# A minibinder for chloramphenicol acetyltransferase

The target was chloramphenicol acetyltransferase from the Bacteroidota/Chlorobiota group.

Target sequence: MRKKINFETWNRKDHFNFFNQMEEPFHGVCVNLDCTLAYRKAKDMNVSFFSFYLHKTLRAVNEIENFRYRIIDDDVYVFDCIDASATVLRSDKTFGFSYVPFTADLLAFDALLKIEMARIETTTGIFTTDYPDNLIHFSVLPWLHFTSLSHARSFSWPDSCPKISFGKMISILDQKVMPVSVHVHHGLVDGYHVGLFLNRLQELFDEQ

Starting binder sequence: SRPGYRLYEAVARGRDPEGRYRAFSARFEFPAAEATEETLARRGLRELRRAHPGITVEAQEVILKD

Here is the predicted structure of the unmutated complex.
């Protein structure tokens, strides 16, 4: 379900207009996330670590209103629920876009993700199904412990979906660390909201 | 769940009545003594169709919940 924002009463009207007219309205950060407890918890639950951190990412996204804004046909909407379109690498080393609906139950989420990954393996090309508007774009770069990241974007297609990527997990002393990149439309999301998201994501990684 | 029964959840990917690709779920209790991959899958599919009329199921998993 979605609700249209009334621009005349919206406290971000001026910020939206300022950033949305820019040639590149997206901005982003890369930070390291402590996944020591999260990695152990995923193993104890017999859930893939990929399922675990995608699920926590979706939880954090869904808790922060600014991450639920989308631009559709020159209007701004807030969605009740945000799902993911994750890139899935096939055995032939091409990727396809998945559709991963959010569900609060991690075990159910893990099962649905496994089914979707198996489906993607049998498809070809980038677009594999119909996609709703209420998505984050999610990808994993398991080969790289990146320190910065940039994304390809199309100027001819309006795109307001947050872009969230995880990189290679490495061990530093007794800790496991994984880089995360967050790129968002600045008309919808400021650095303050990115900070809320990353702090919440770390809290969710540390939950027992 | 009742003595001798376990709680399960069937989760599925498929099409809604409009043909849109979606995910579906349904929960059910089932006697532990009769639970196999086949019996759980058969019951799960029935419950999914009851909970979501007109769906086409393309793939299913059944998860133990308790």
């Amino acid at each position: 379900m979605r609700k249209k924002i009334n621009f005349e009463t919206w406290n971000r009207k001026d910020h939206f207009n300022f950033f949305n007219q820019m040639e590149e309205p997206f901005h982003g950060v890369c930070v390291n996330l402590d996944c020591t407890l999260a990695y152990r918890k995923a193993k104890d639950m017999n859930v893939s670590f990929f399922s675990f951190y995608l699920h926590k990412t979706l939880r954090a996204v869904n808790e922060i209103e600014n991450f639920r804004y989308r631009i559709i046909d020159d209007d701004v909407y807030v969605f009740d629920c945000i799902d993911a379109s994750a890139t899935v690498l096939r055995s032939d080393k091409t990727f396809g876009f998945s559709y991963v609906p959010f569900t609060a139950d991690l075990l159910a989420f893990d099962a649905l993700l496994k089914i979707e990954m198996a489906r993607i393996e049998t498809t070809t090309g980038i677009f594999t199904t119909d996609y709703p508007d209420n998505l984050i774009h999610f990808s994993v770069l398991p080969w790289l412990h990146f320190t910065s990241l940039s994304h390809a974007r199309s100027f001819s297609w309006p795109d307001s979906c947050p872009k969230i990527s995880f990189g290679k997990m490495i061990s530093i002393l007794d800790q496991k660390v994984m880089p995360v990149s967050v790129h968002v439309h600045h008309g919808l999301v400021d650095g303050y909201h990115v900070g809320l998201f990353l702090n919440r994501l770390q809290e969710l990684f540390d939950e027992q | 769940s009742r003595p001798g029964y376990r709680l399960y959840e069937a989760v599925a990917r498929g099409r809604d009545p409009e043909g849109r690709y979606r995910a579906f779920s349904a929960r059910f209790e089932f006697p532990a003594a009769e639970a196999t991959e086949e019996t759980l899958a058969r019951r799960g599919l029935r419950e999914l169709r009851r909970a979501h009329p007109g769906i086409t199921v393309e793939a299913q998993e059944v998860i133990l919940k308790d």

All structures here were computed, and calculation rather than experiment decided whether a mutation strengthened binding, weakened it or left it alone.

## The binder's first and third strands

The first candidate was E9->Y + R13->L, both on strand 1. The binder's E9 sat near a like charge, the target's D105. Its R13 hydrogen-bonded to the backbone of target Y99, lay against L112, I115 and E116, and formed a salt bridge with E116. The calculation disfavored the pair, and the starting sequence remained the working design. The candidate could not be placed reliably on the target. Losing the arginine's polar contacts may have mattered, but either mutation could have been responsible.

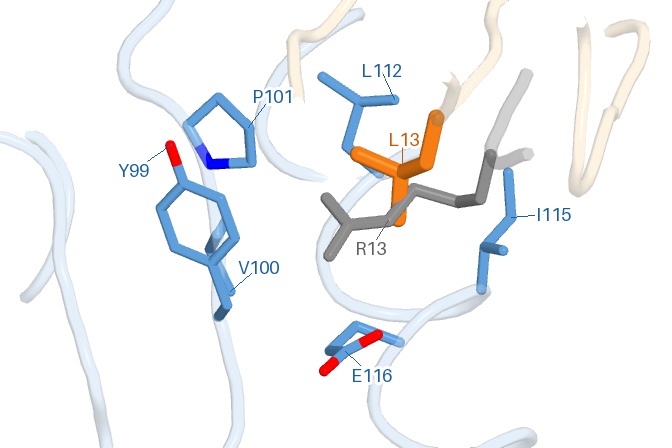
R13->L among target Y99, P101, L112, I115 and E116, with the old side chain gray, the new one orange and target residues blue. Here and below, any dashes link polar atoms that lie close in one sampled model; the discussion ignores those that don't recur across predictions.

Next came A59->M + Q60->Y on strand 3, where both original residues only grazed the target's I115. This candidate was also disfavored and was dropped. Its binding geometry was uncertain, and such faint original contacts offered little explanation, although two enlarged neighbors may have been hard to accommodate.

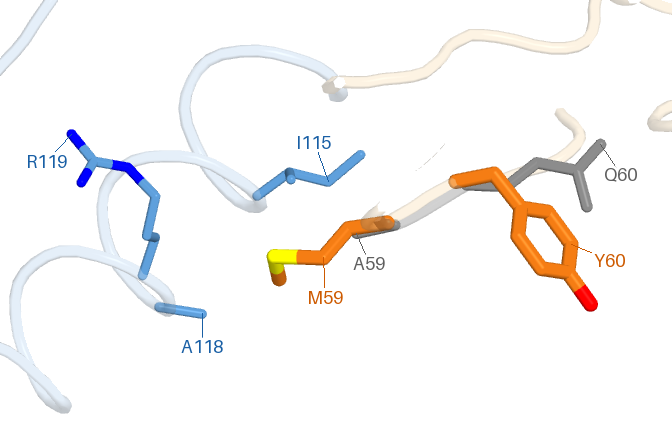
A59->M + Q60->Y near target I115, A118 and R119.

E9->L + A59->G replaced the glutamate near target D105 and the alanine at the edge of target I115. The calculation favored this candidate, which became the working design. Binder L9 lightly touched target A108, G59 stayed marginally in contact with I115, and the binder's E61 gained contact with target A111. Relief of the repulsion between two acidic side chains was a plausible reason, though neither mutation was tested alone.

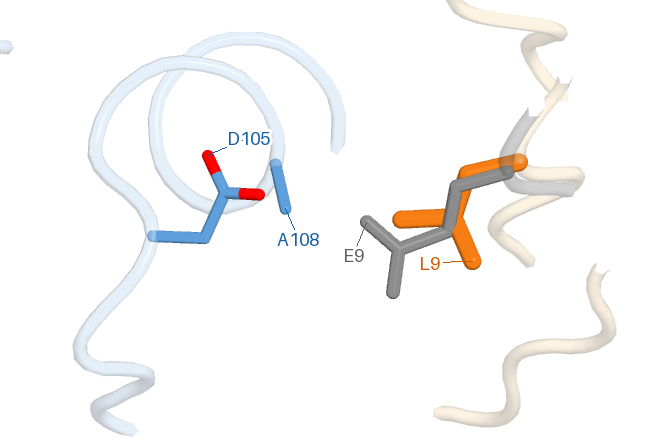
E9->L beside target D105 and A108.

## The target's helix and flanking loops

A23->I + Q60->H changed a strand 2 alanine that rested on target L112 and the glutamine that grazed I115. It was strongly disfavored by the calculation and set aside. No dependable complex emerged. An alanine already touching the target may leave no room for a branched isoleucine, but the histidine could also have contributed.

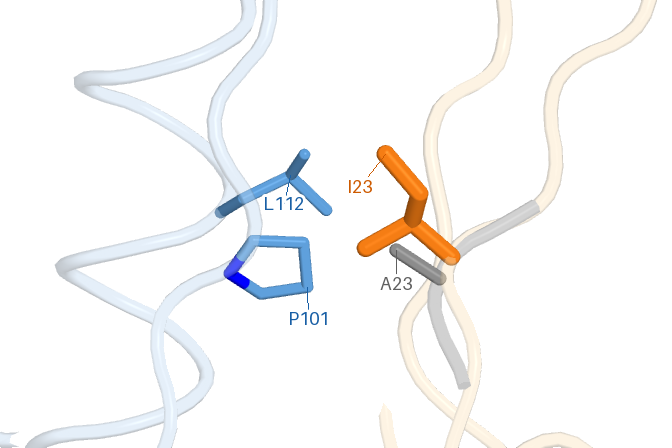
A23->I next to target P101 and L112.

In R15->I + I63->Y, the outgoing arginine made only slight contact with the target's loop residues T129 and D130, while the outgoing isoleucine sat against L107, A108 and A111 of its helix. The calculation went heavily against the pair, and it was discarded. With no trustworthy placement to inspect, one possible reading was that tyrosine was too large for this patch, since alanines let a partner approach the helix backbone closely.

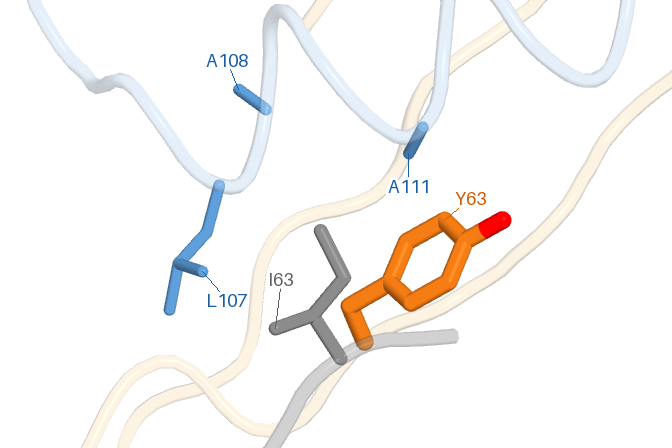
I63->Y facing target L107, A108 and A111.

R13->W + R15->N removed two arginines from strand 1. Binder R13 had been bonded to target E116 and the Y99 backbone while lying along P101, L112 and I115; R15 had brushed T129 and D130. This candidate was sharply disfavored and was not kept. The model could not settle on how it bound. A broad, rigid tryptophan may have fitted poorly where a slender chain had run, and both positive charges near the target's acidic residues were gone.

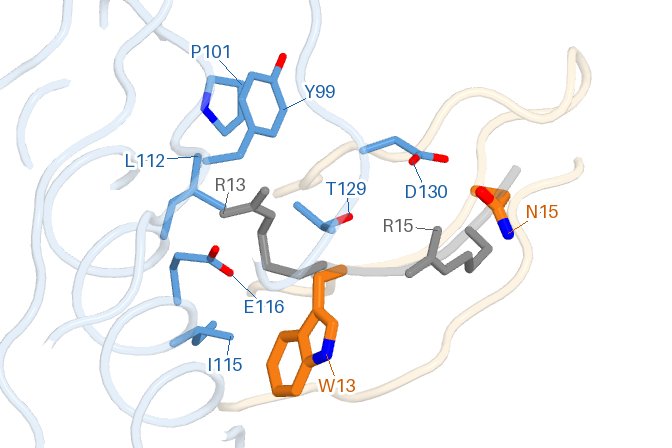
R13->W + R15->N with target Y99, P101, L112, I115, E116, T129 and D130.

R13->Y + Y21->L replaced the same R13 together with a strand 2 tyrosine. The binder's Y21 nestled among target Y99, E116, R119 and T129, hydrogen-bonding to E116 and R119. The calculation disfavored the combination by a wide margin, leaving the working design unchanged. Its position on the target was unresolved. Leucine has neither the flat ring nor the hydroxyl of tyrosine, and the candidate gave up both residues' original polar links to E116, which may have been costly.

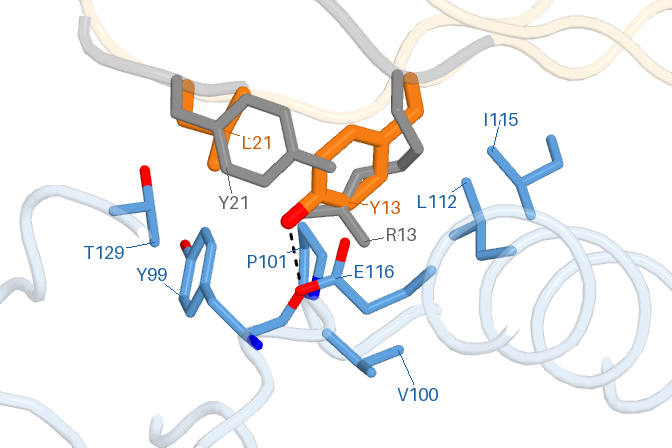
R13->Y + Y21->L with target Y99, P101, L112, I115, E116 and T129.

R15->Y + I63->F returned to the arginine near target T129 and D130 and the isoleucine on L107, A108 and A111. It too was strongly disfavored and dropped, and it gave no reliable complex. Phenylalanine lacks tyrosine's hydroxyl, so ring bulk was a possible problem shared with I63->Y. Both candidates also lost R15, however, so position 63 could not be singled out.

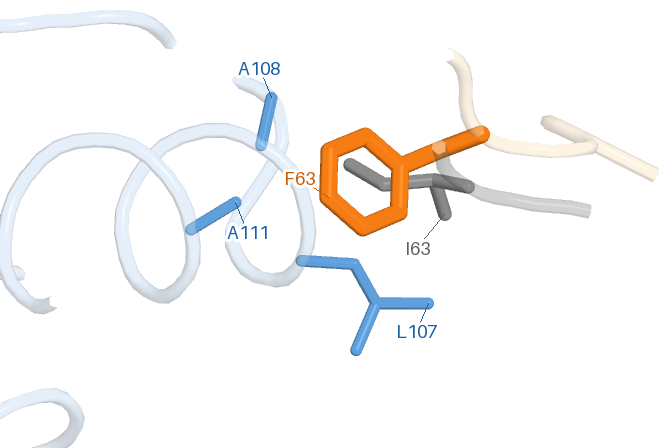
I63->F facing target L107, A108 and A111.

## The interface rim and its neighbors

R15->Q changed only the arginine that brushed target T129 and D130. The calculation disfavored it, so R15 stayed. The glutamine found no lasting contact with the target. Elsewhere, binder R13 gained packing against E116 but left P101, and binder Y21 lost its packing against Y99 and E116. A long, positive side chain near D130 may therefore have helped seat this end of the binder, despite its faint direct contact.

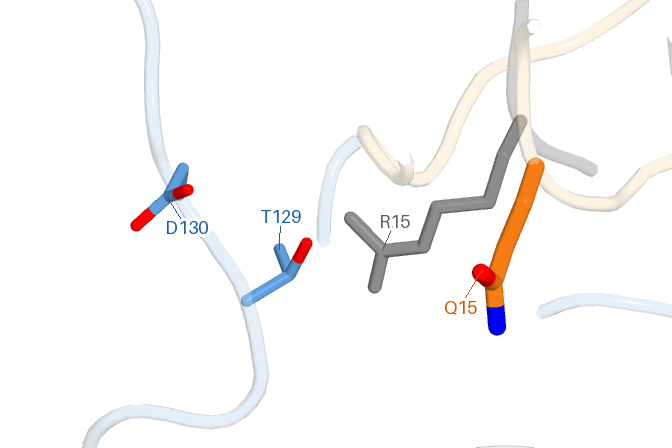
R15->Q near target T129 and D130.

G59->L + Q60->F altered the two strand 3 residues that skimmed target I115. The pair was heavily disfavored by the calculation and was not carried forward. Its binding arrangement was uncertain. As with A59->M + Q60->Y, adding hydrophobic bulk beside a hydrophobic target residue did not help, perhaps because there was too little space.

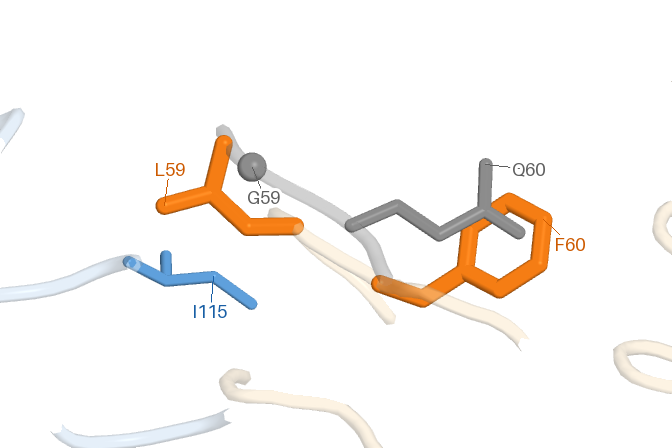
G59->L + Q60->F beside target I115.

A12->S added a hydroxyl to a strand 1 alanine that lightly touched target L112 and I115. The calculation strongly disfavored this mutation, and the alanine was retained. The model offered no reliable placement, and the slight original contacts did not explain so large an effect. The polar group may have disturbed the binder's own packing.

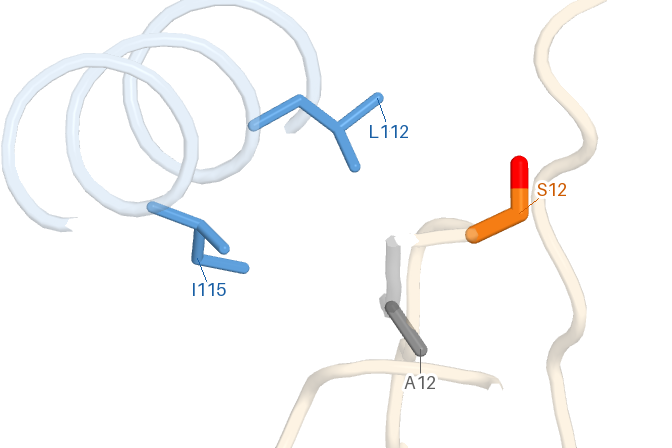
A12->S near target L112 and I115, with the variant laid onto the earlier design's pose.

Y21->A + I63->V shortened the tyrosine held among target Y99, E116, R119 and T129 and the isoleucine against L107, A108 and A111. The candidate was disfavored by a large margin and discarded. No clear binding mode remained. Alanine removed the ring and its hydrogen bonds, which seemed the likelier cause, although valine also offered less surface to the helix.

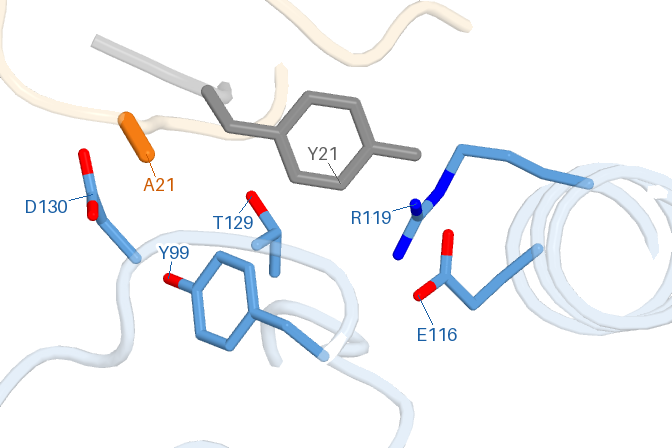
Y21->A with target Y99, E116, R119, T129 and D130.

## Along the target helix, from E116 to D105

R13->M replaced the arginine that paired with target E116, hydrogen-bonded to the Y99 backbone and lay along P101, L112 and I115. The calculation strongly favored it, and it entered the working design. Methionine gave up both polar interactions but fitted against P101, L112, I115 and E116. This largely hydrophobic site probably suited a flexible, unbranched chain that did not have to shed water from a charged tip. Leucine, tryptophan and tyrosine may have had less suitable shapes, but each had come with a second mutation. The salt bridge was evidently dispensable in the model.

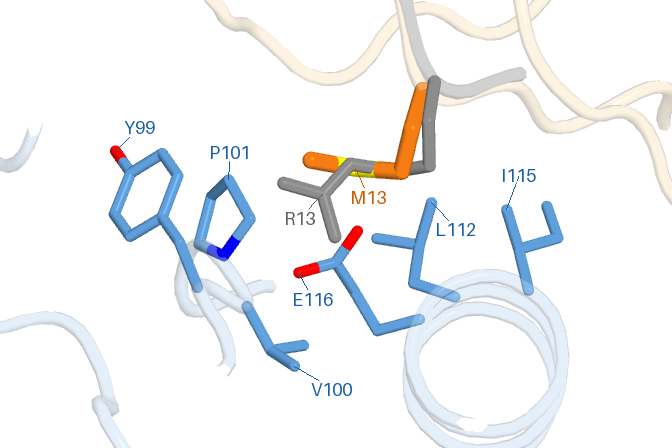
R13->M among target Y99, P101, L112, I115 and E116.

I63->L + K65->R changed the isoleucine, now touching target L107 and A108, and a loop lysine that formed a salt bridge with target D105. The calculation was indifferent, so neither mutation was adopted. Binder L63 touched L107 and A111, R65 kept the salt bridge and added contact with L107, and M13 lost contact with E116. Similar size at position 63 and the same charge at 65 probably preserved what mattered.

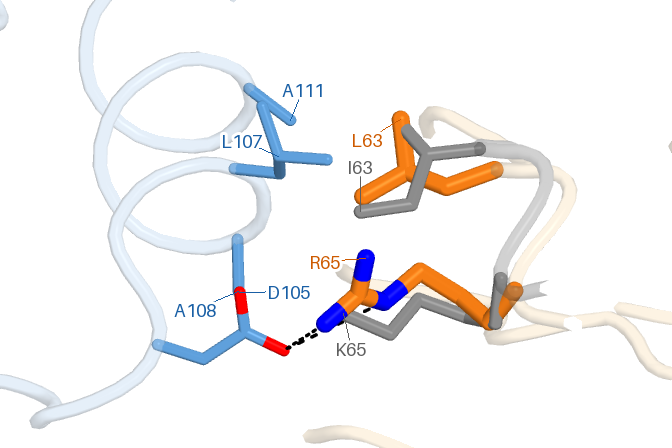
I63->L + K65->R with target D105, L107, A108 and A111.

G59->A + K65->R restored the original alanine in place of the glycine skimming target I115, and again replaced the lysine paired with D105. It was neither favored nor disfavored, and the working design stood. Binder A59 rested on I115 and R65 engaged D105 and L107, while M13 again lost E116. Either small residue seemed acceptable at position 59, hinting that E9->L had supplied the earlier gain.

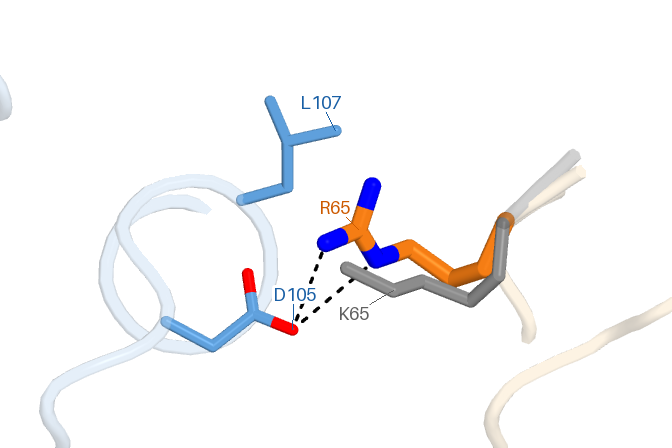
K65->R beside target D105 and L107.

S25->F + E61->R replaced a strand 2 serine with no persistent target contact and a strand 3 glutamate lying against target A111 and I115. This pair was favored by the calculation and joined the working design. Binder F25 reached T103 and L112, R61 kept A111 and I115 while adding K114, and M13 lost contact with E116. The ring probably covered unused surface. Because K114 is also positive, any benefit from R61 more likely came from its long aliphatic stem than from pairing with that lysine. The two contributions were not separated.

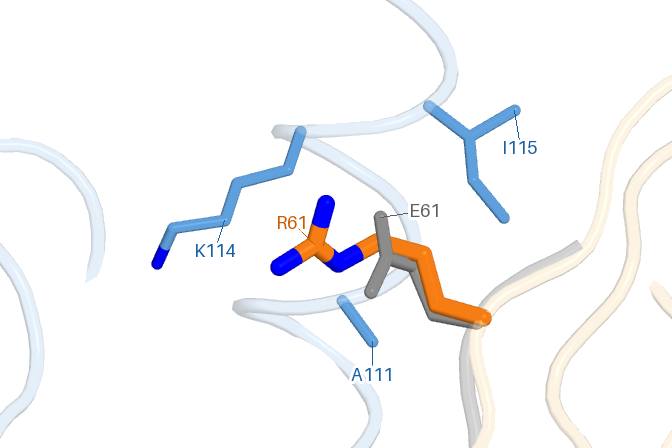
E61->R against target A111, K114 and I115.

K65->R was then tried alone, exchanging the lysine paired with target D105. Predicted binding was essentially unchanged, and lysine was kept. Arginine again preserved the salt bridge and touched L107, suggesting that either positive residue served and that the extra contact added little.

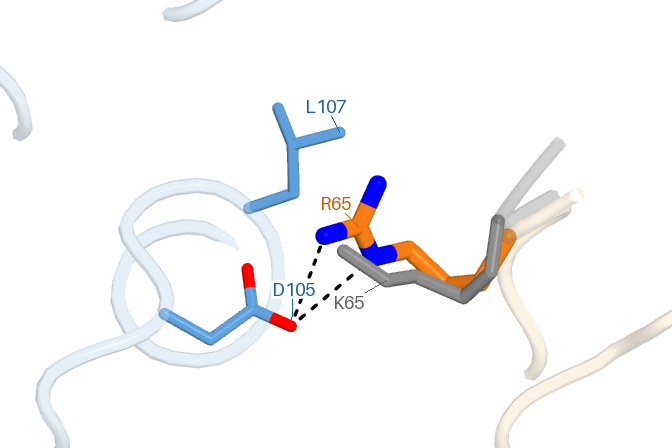
K65->R with target D105 and L107.

V11->T + Y21->L changed a strand 1 valine seated on target A108, A111 and L112, along with the tyrosine hydrogen-bonded to E116 and R119. The calculation strongly disfavored the pair, which was dropped. Its placement was unreliable. Threonine resembles valine in shape but would bring a hydroxyl to a nonpolar patch, while leucine would lose the tyrosine's hydrogen bonds. Either could have accounted for the result.

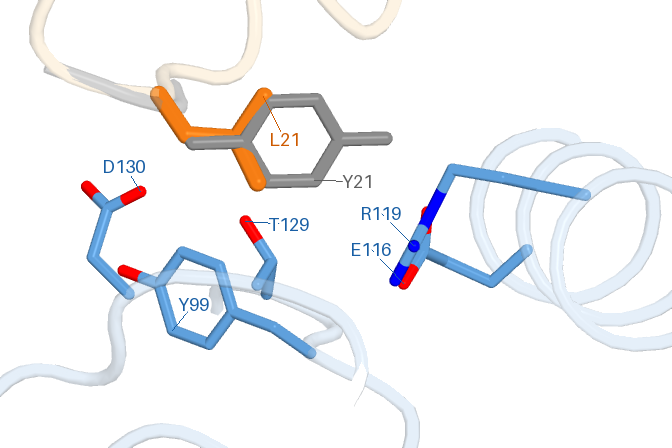
Y21->L with target Y99, E116, R119, T129 and D130, with the variant laid onto the earlier design's pose.

## The whole interface

The best design overall carried E9->L + R13->M + S25->F + A59->G + E61->R. The calculation strongly favored it over the start, and its interface was predicted with confidence.

Final binder sequence: SRPGYRLYLAVAMGRDPEGRYRAFFARFEFPAAEATEETLARRGLRELRRAHPGITVEGQRVILKD

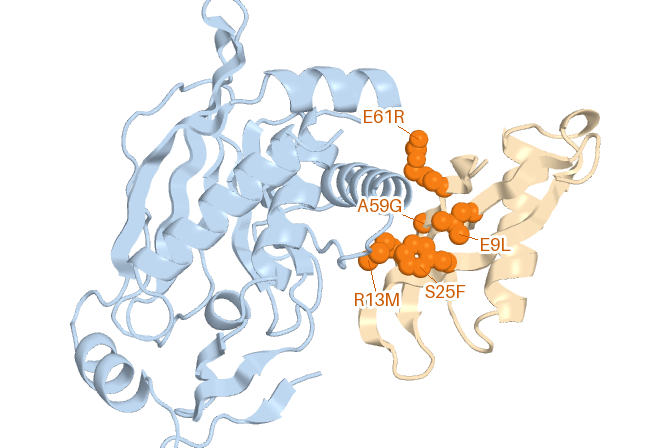
The whole final complex, with the target pale blue, the binder pale orange and the side chains that differ from the start as orange spheres.

The predictions favored a nonpolar center over the target's P101 and its helix face from L107 to I115. The binder supplied this with valine at 11, flexible methionine at 13, small alanine at 23 and isoleucine at 63, where leucine also seemed acceptable. M13 was the clearest single gain. F25 and R61, favored together, extended the coverage to target T103 and K114.

Around that center, the predictions favored specific polar partners. Binder Y21 hydrogen-bonded to target E116 and R119, and every candidate lacking it was strongly disfavored, though always with a second mutation. Binder R15 ended up hydrogen-bonded to target T129 and paired with D130, while either lysine or arginine at 65 paired with D105. An uncharged leucine at 9 avoided placing an acid near that same aspartate.

The calculations argued directly against serine at binder position 12 and glutamine at 15. More tentatively, because the evidence came from paired mutations, they argued for avoiding a polar residue at 11, aromatic rings at 13 and 63, and added bulk at 23, 59 and 60.